# Nanobody variants against a bacterial RNA-binding protein

The target was an RNA-binding protein from Gammaproteobacteria, or possibly one domain of it. Its site was a mostly helical surface, with hydrophobic side chains among charged ones, plus a short loop.

Target sequence: VIAFLADEFKVDSVNRIKPGIAEATRAVLRRVPDHVFVRSIDDPDVAVLVGLAREKGIVVTEMGGTLGQYRAVTIIKKVL

Starting nanobody (VHH): EVQLVESGGGLVQAGGSLRLFCAASGFTVSTYIMAWLRQAPGKRREWVALIFPGGTIEYAKSVKDRFTISRDNAKNTVSLQMNSLKPEDTAIYFCAKMDLDDGNLRWSWGQGTQVTVSS

A model of the two together, with the target as the first chain:
Amino acid sequence: VIAFLADEFKVDSVNRIKPGIAEATRAVLRRVPDHVFVRSIDDPDVAVLVGLAREKGIVVTEMGGTLGQYRAVTIIKKVL
Amino acid sequence: EVQLVESGGGLVQAGGSLRLFCAASGFTVSTYIMAWLRQAPGKRREWVALIFPGGTIEYAKSVKDRFTISRDNAKNTVSLQMNSLKPEDTAIYFCAKMDLDDGNLRWSWGQGTQVTVSS
Repeated sequence: VIAFLADEFKVDSVNRIKPGIAEATRAVLRRVPDHVFVRSIDDPDVAVLVGLAREKGIVVTEMGGTLGQYRAVTIIKKVL
Repeated sequence: EVQLVESGGGLVQAGGSLRLFCAASGFTVSTYIMAWLRQAPGKRREWVALIFPGGTIEYAKSVKDRFTISRDNAKNTVSLQMNSLKPEDTAIYFCAKMDLDDGNLRWSWGQGTQVTVSS
């Protein structure tokens, strides 16, 4: 999953890809991610993550089974 | 001290409406994620509606288009308008405040108010 996202979205380091709901939520709270991916937009366990991302203007994309076991993944911005 | 007091529950026929109210004290509702949760007999507590500090609102799929969450910042209250009620909406409804502890989510909730929908 991580390698697929790195290739598909041209991410220059796998360290920028943060799998898991808790990690994604921390990224949204403390850093502005480039993108948030969720397995299902209707999953009640990601509702807070999705709402926080939308409040911050972060794109949320539903990926379905492409996320494998992960229910949420974020790509965080490069450090300048 | 944080307190959440729910009210407005009761018995209603299917297809009917109810409005729930949550009076909050010890914090400002507009600065937190606020929610209505519910717990039906023998089931886990689940969220049904969320309102975020910036005004973003999210609903559970099962209640979308029938329930409306709102807040009144002047009165420090949160409300849930429930329309087109169904027997499966029968539950104890809780007003909840989300605490964000380093990305870990913790709910604080009140005593709850019973909603019973008869056919």

All structures and binding effects here came from computation, not measurement. Numbering runs sequentially along each chain, without an antibody scheme.

## 1. Ile33→Thr

The binder's Ile33, in CDR1, rested against the target's Leu52. With threonine there, the predicted result was a loss in binding relative to the running best, then the starting design.

The candidate could not be placed reliably on the target. Threonine's hydroxyl may have been a poor match for such a hydrophobic neighbour.

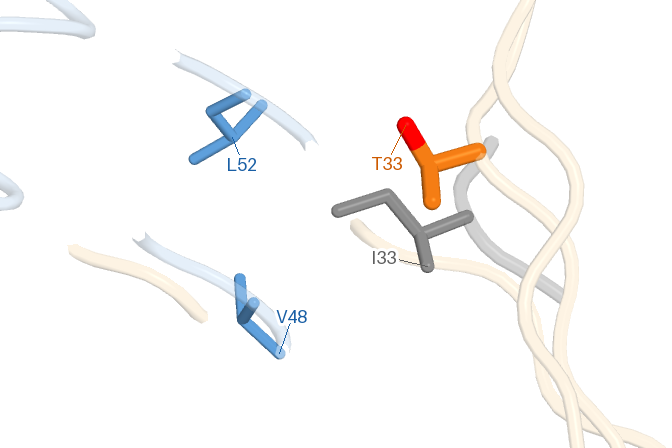
Ile33→Thr with target Val48 and Leu52, showing the old side chain in gray, the new one in orange and target residues in blue. Throughout, dashed lines are the polar contacts of just the one model drawn; only those that persist from model to model count as bonds in the text.

## 2. Asp102→Gln

Asp102, in CDR3, formed a salt bridge with target Arg30 and a backbone hydrogen bond to target Arg26. Carrying glutamine instead, the binder was predicted to be impaired in binding.

No dependable binding geometry emerged. Removing a negative charge beside two arginines probably cost electrostatic attraction.

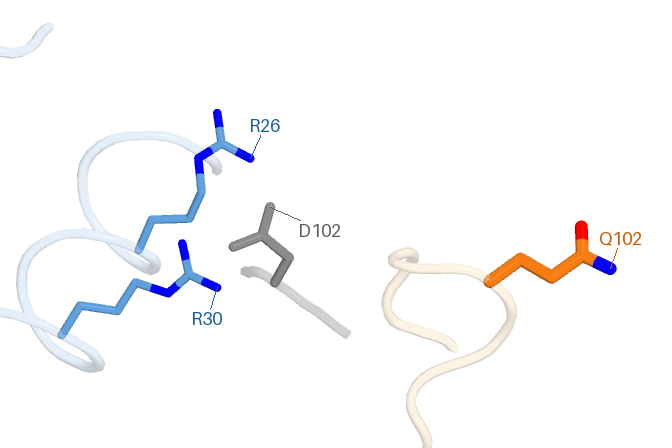
Asp102→Gln, laid onto the earlier design's pose, with target Arg26 and Arg30.

## 3. Leu105→Trp

Leu105, also in CDR3, touched target Val48. After its replacement by tryptophan, the modelled complex stayed about as stable as before.

The larger ring lay against target Thr25 instead, apparently trading one contact for another of similar value. Leucine was retained.

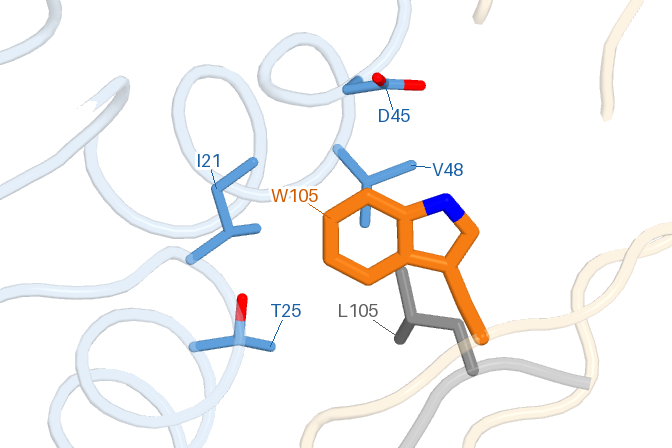
Leu105→Trp with target Ile21, Thr25, Asp45 and Val48.

## 4. Thr31→Ser

Thr31, in CDR1, had no consistent contact with the target. For predicted binding, Thr31→Ser was essentially inconsequential.

Serine found no partner either, which likely explains the tolerance. The binder's Asp102 lost its backbone hydrogen bond to target Arg26 without evident cost. Threonine stayed.

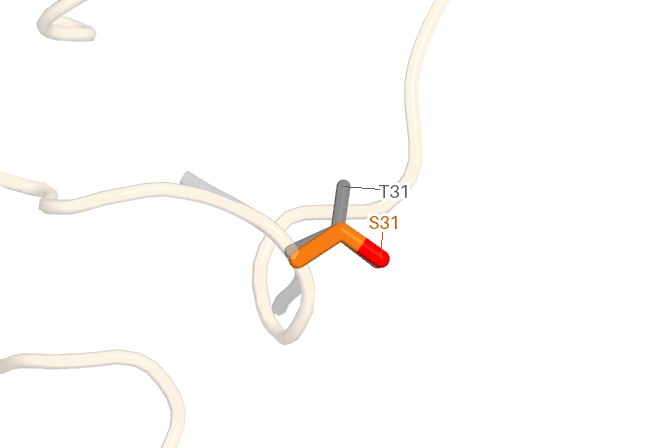
Thr31→Ser, with no target residue near enough to draw.

## 5. Leu50→Ile

Leu50, in CDR2, sat against target Ala47. The Leu50→Ile form was predicted to grip the target less tightly.

Its placement was too uncertain for contacts to explain why. The two residues are isomers, so shape is the likely cause: isoleucine branches nearer the backbone and may have fitted less well.

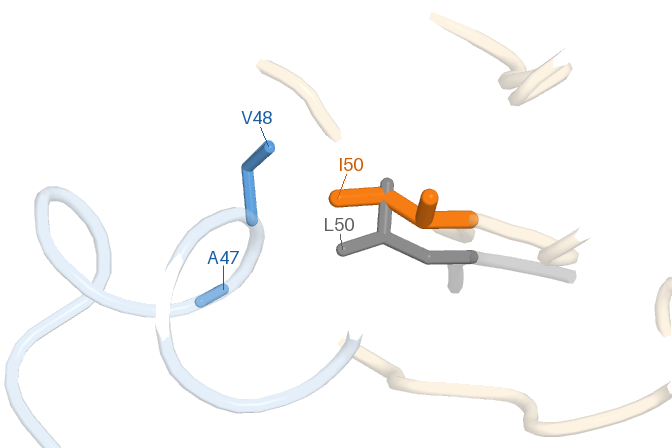
Leu50→Ile with target Ala47 and Val48.

## 6. Glu58→Leu

Glu58, in CDR2, made a salt bridge with target Arg54. Per the model, Glu58→Leu boosted affinity, and this candidate became the running best.

Leucine gave up the salt bridge and settled against target Ala47. Exposed salt bridges often contribute little because both partners must shed water, so nonpolar contact was plausibly worth more here.

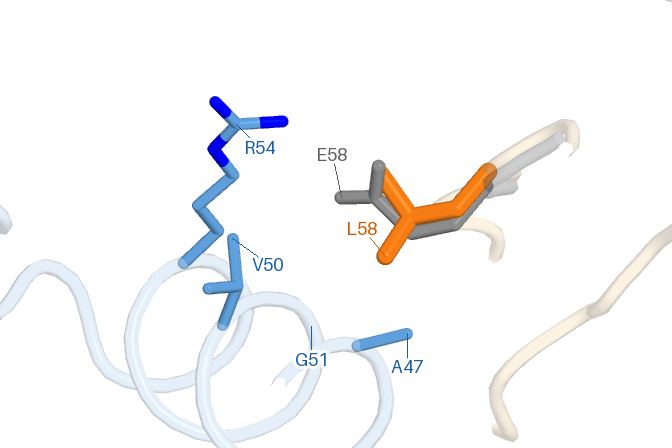
Glu58→Leu with target Ala47, Val50, Gly51 and Arg54.

## 7. Leu58→Met

The new Leu58, touching target Ala47, was next replaced by methionine. The computed result was rough parity in binding with the running best.

Methionine reached target Ala47 and Val50, and the binder's framework Lys61 gained packing against target Asp42. The cost of ordering a more flexible side chain may have offset these additions. Leucine remained.

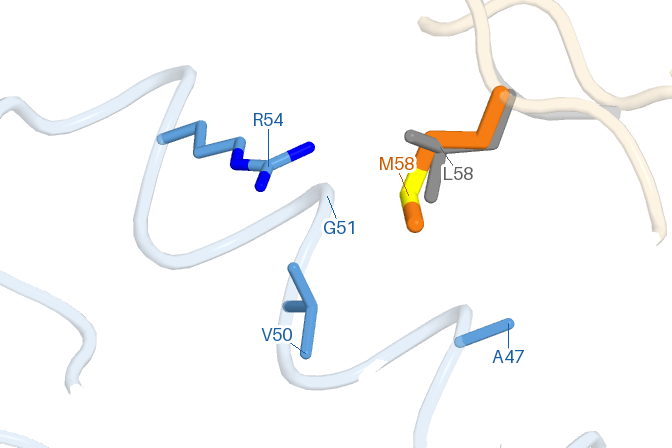
Leu58→Met with target Ala47, Val50, Gly51 and Arg54.

## 8. Ile33→Val

This replacement trimmed one carbon from Ile33, the CDR1 neighbour of target Leu52. Carrying valine, the binder was greatly improved in predicted binding, and Val33 joined Leu58 in the running best.

Valine itself only grazed target Val48 and Leu52. Elsewhere, the binder's Leu50 gained contact with target Val48, and its Leu105 with target Asp45, while its Leu58 eased off target Ala47. Framework Trp47 moved its hydrogen bond from the backbone of target Pro44 to that of Ile41.

A smaller side chain may have let the whole interface seat better. Threonine is about valine's size yet fared worse than isoleucine, so remaining nonpolar seemed to matter too.

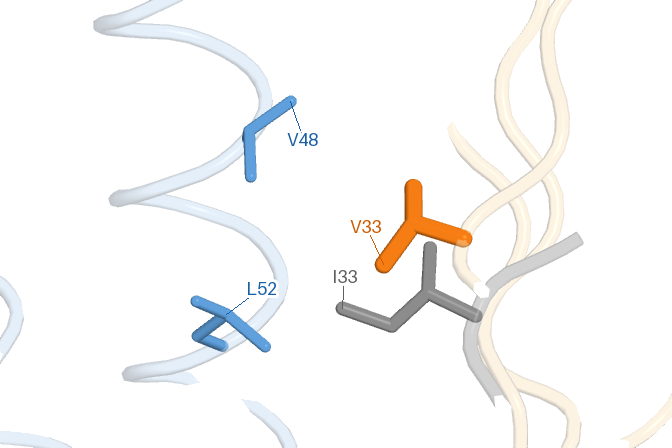
Ile33→Val with target Val48 and Leu52.

## 9. Pro53→Thr

Pro53, in CDR2, only brushed target Glu55. With threonine there, the modelled complex held together about as before.

Threonine's contact was equally marginal, suggesting that neither side chain contributed much. Proline was kept.

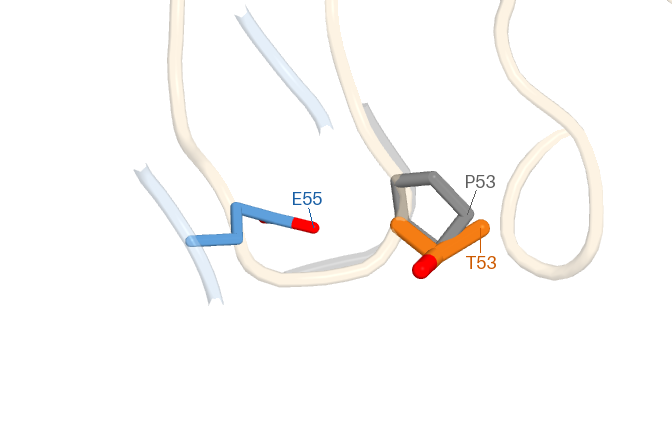
Pro53→Thr with target Glu55.

## 10. Leu58→His

In the running best, Leu58 lightly touched target Ala47, Val50, Gly51 and Arg54. For predicted binding, Leu58→His was severely harmful.

The candidate had no reliable docked arrangement. A rigid, polar ring probably suited this largely nonpolar patch poorly, consistent with leucine and methionine being the favored residues here.

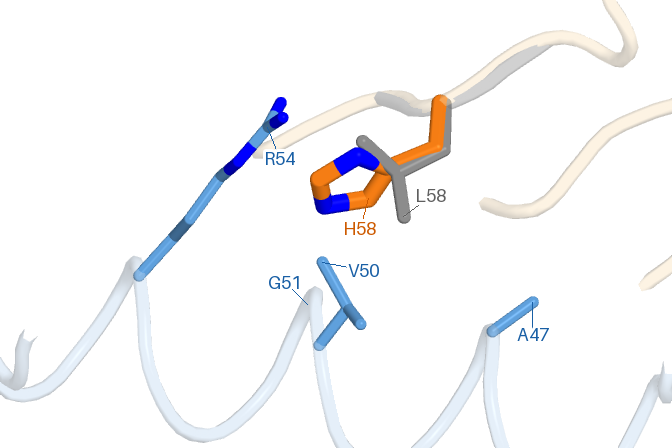
Leu58→His, laid onto the earlier design's pose, with target Ala47, Val50, Gly51 and Arg54.

## 11. Gly55→Arg

The binder's Gly55, in CDR2, hydrogen-bonded through its backbone to the target's Glu55. The Gly55→Arg form was predicted to grip about as tightly.

Arginine preserved that bond but added no salt bridge, despite the nearby acid. The backbone apparently did the work, and glycine stayed.

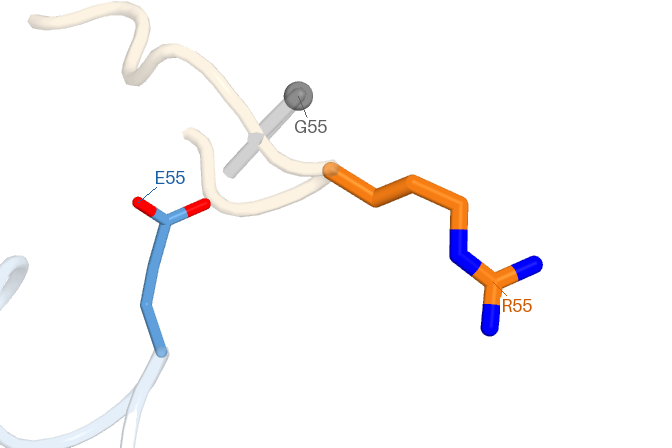
Gly55→Arg with target Glu55.

## 12. Phe52→Trp

Phe52, in CDR2, lay across target Val48, Gly51, Leu52 and Glu55. According to the model, Phe52→Trp lowered affinity.

Tryptophan kept those partners and added target Ala47, but the binder's Gly55 lost its backbone hydrogen bond to target Glu55. The bulkier ring may have nudged the loop away from the helix.

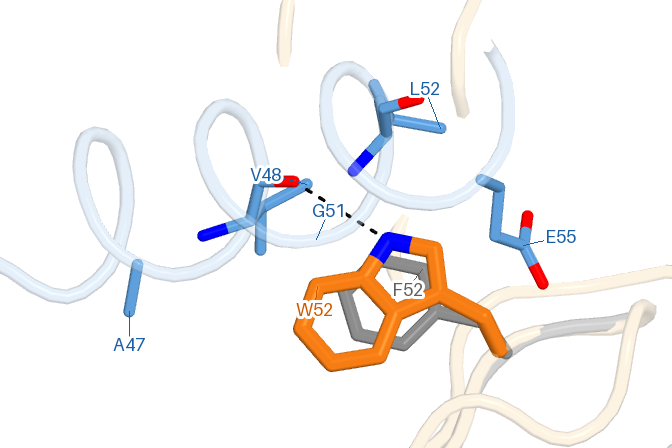
Phe52→Trp with target Ala47, Val48, Gly51, Leu52 and Glu55.

## 13. Met98→Val

Met98, in CDR3, contacted target Val48. For the valine candidate, the computed result was a gain in binding, and the replacement was carried forward.

Valine maintained that contact, while the binder's Leu100 newly reached target Leu52. A compact side chain probably allowed CDR3 to fit more closely.

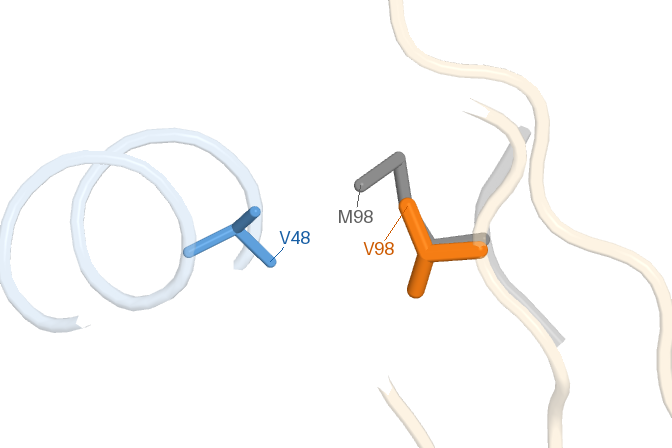
Met98→Val with target Val48.

## 14. Asp102→Glu

Asp102 now leaned on target Arg26, hydrogen-bonded to it through the backbone, and paired with target Arg30. Carrying glutamate, the binder was essentially unchanged in predicted binding, so aspartate stayed.

Only the backbone hydrogen bond survived. Since the similarly sized but neutral glutamine had fared worse, negative charge near the arginines may have mattered more than a particular salt bridge.

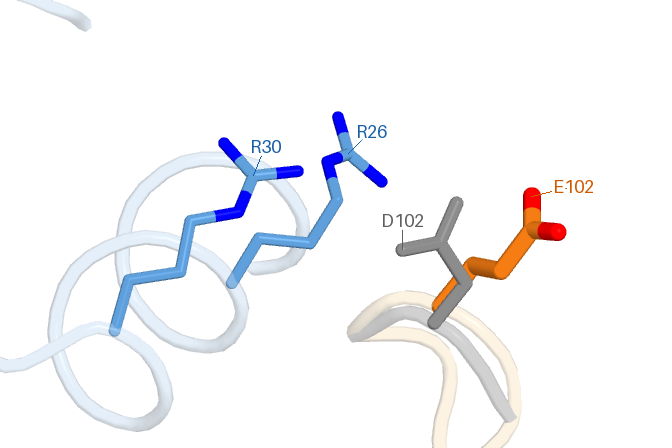
Asp102→Glu with target Arg26 and Arg30.

## 15. Val98→Phe

The binder's Val98, resting on target Val48, was replaced by phenylalanine. Owing to this replacement, the modelled complex weakened.

The ring touched target Thr25 and Val48, and the binder shifted. Its Trp47 hydrogen bond returned from target Ile41 to Pro44, and its Leu58 slid from target Val50 to Ala47. Target Leu52 lost the binder's Leu100 but gained its Val33. As with methionine, extra bulk probably hindered close seating.

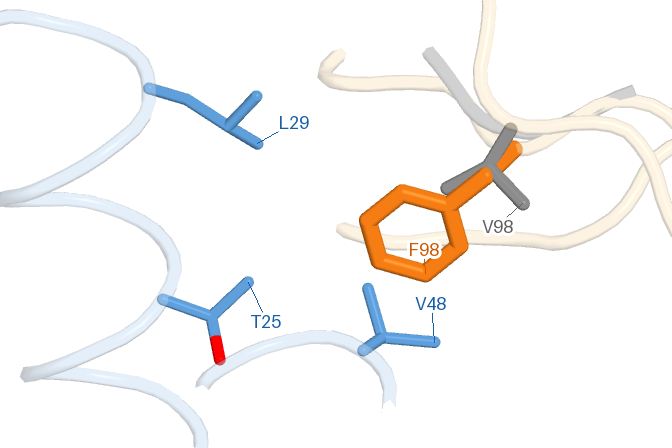
Val98→Phe, with the old binder laid onto the new pose, beside target Thr25, Leu29 and Val48.

## 16. Pro53→His

Pro53 still made only glancing contact with target Glu55. Per the model, Pro53→His did not appreciably alter affinity and was not kept.

Histidine likewise just skimmed that glutamate, reinforcing the impression of a tolerant edge position.

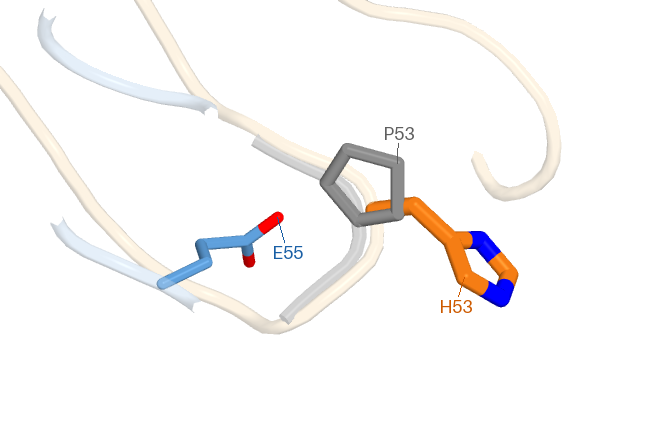
Pro53→His with target Glu55.

## The overall best design

The best design combined Ile33→Val, Glu58→Leu and Met98→Val. It was predicted to bind far better than the start, with a confidently modelled interface.

Final sequence: EVQLVESGGGLVQAGGSLRLFCAASGFTVSTYVMAWLRQAPGKRREWVALIFPGGTILYAKSVKDRFTISRDNAKNTVSLQMNSLKPEDTAIYFCAKVDLDDGNLRWSWGQGTQVTVSS

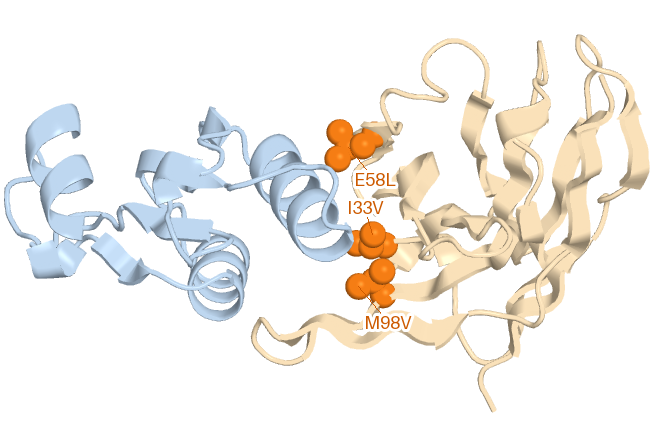
The whole final complex, with the target pale blue, the binder pale orange and side chains differing from the start as orange spheres.

## What this target wants from a binder

The predictions favor closely fitting nonpolar side chains along the target helix bearing Ala47, Val48 and Leu52. On the binder, that means phenylalanine at 52, leucine at 50, compact valines at 33 and 98, and leucine or methionine at 58. The binder's Trp47, Leu100 and Trp107 extended this surface but were never varied, while position 105 accepted leucine or tryptophan.

Around that core, they favor an acidic residue at binder position 102, near target Arg26 and Arg30, and a CDR2 backbone at 54 to 56 that can hydrogen-bond to target Glu55. Binder positions 31, 53 and 55 tolerated the replacements tried.

They disfavor polar residues at binder positions 33 and 58, isoleucine at 50, loss of the charge at 102, and extra bulk at 52 or 98, even when the larger side chain touches more of the target.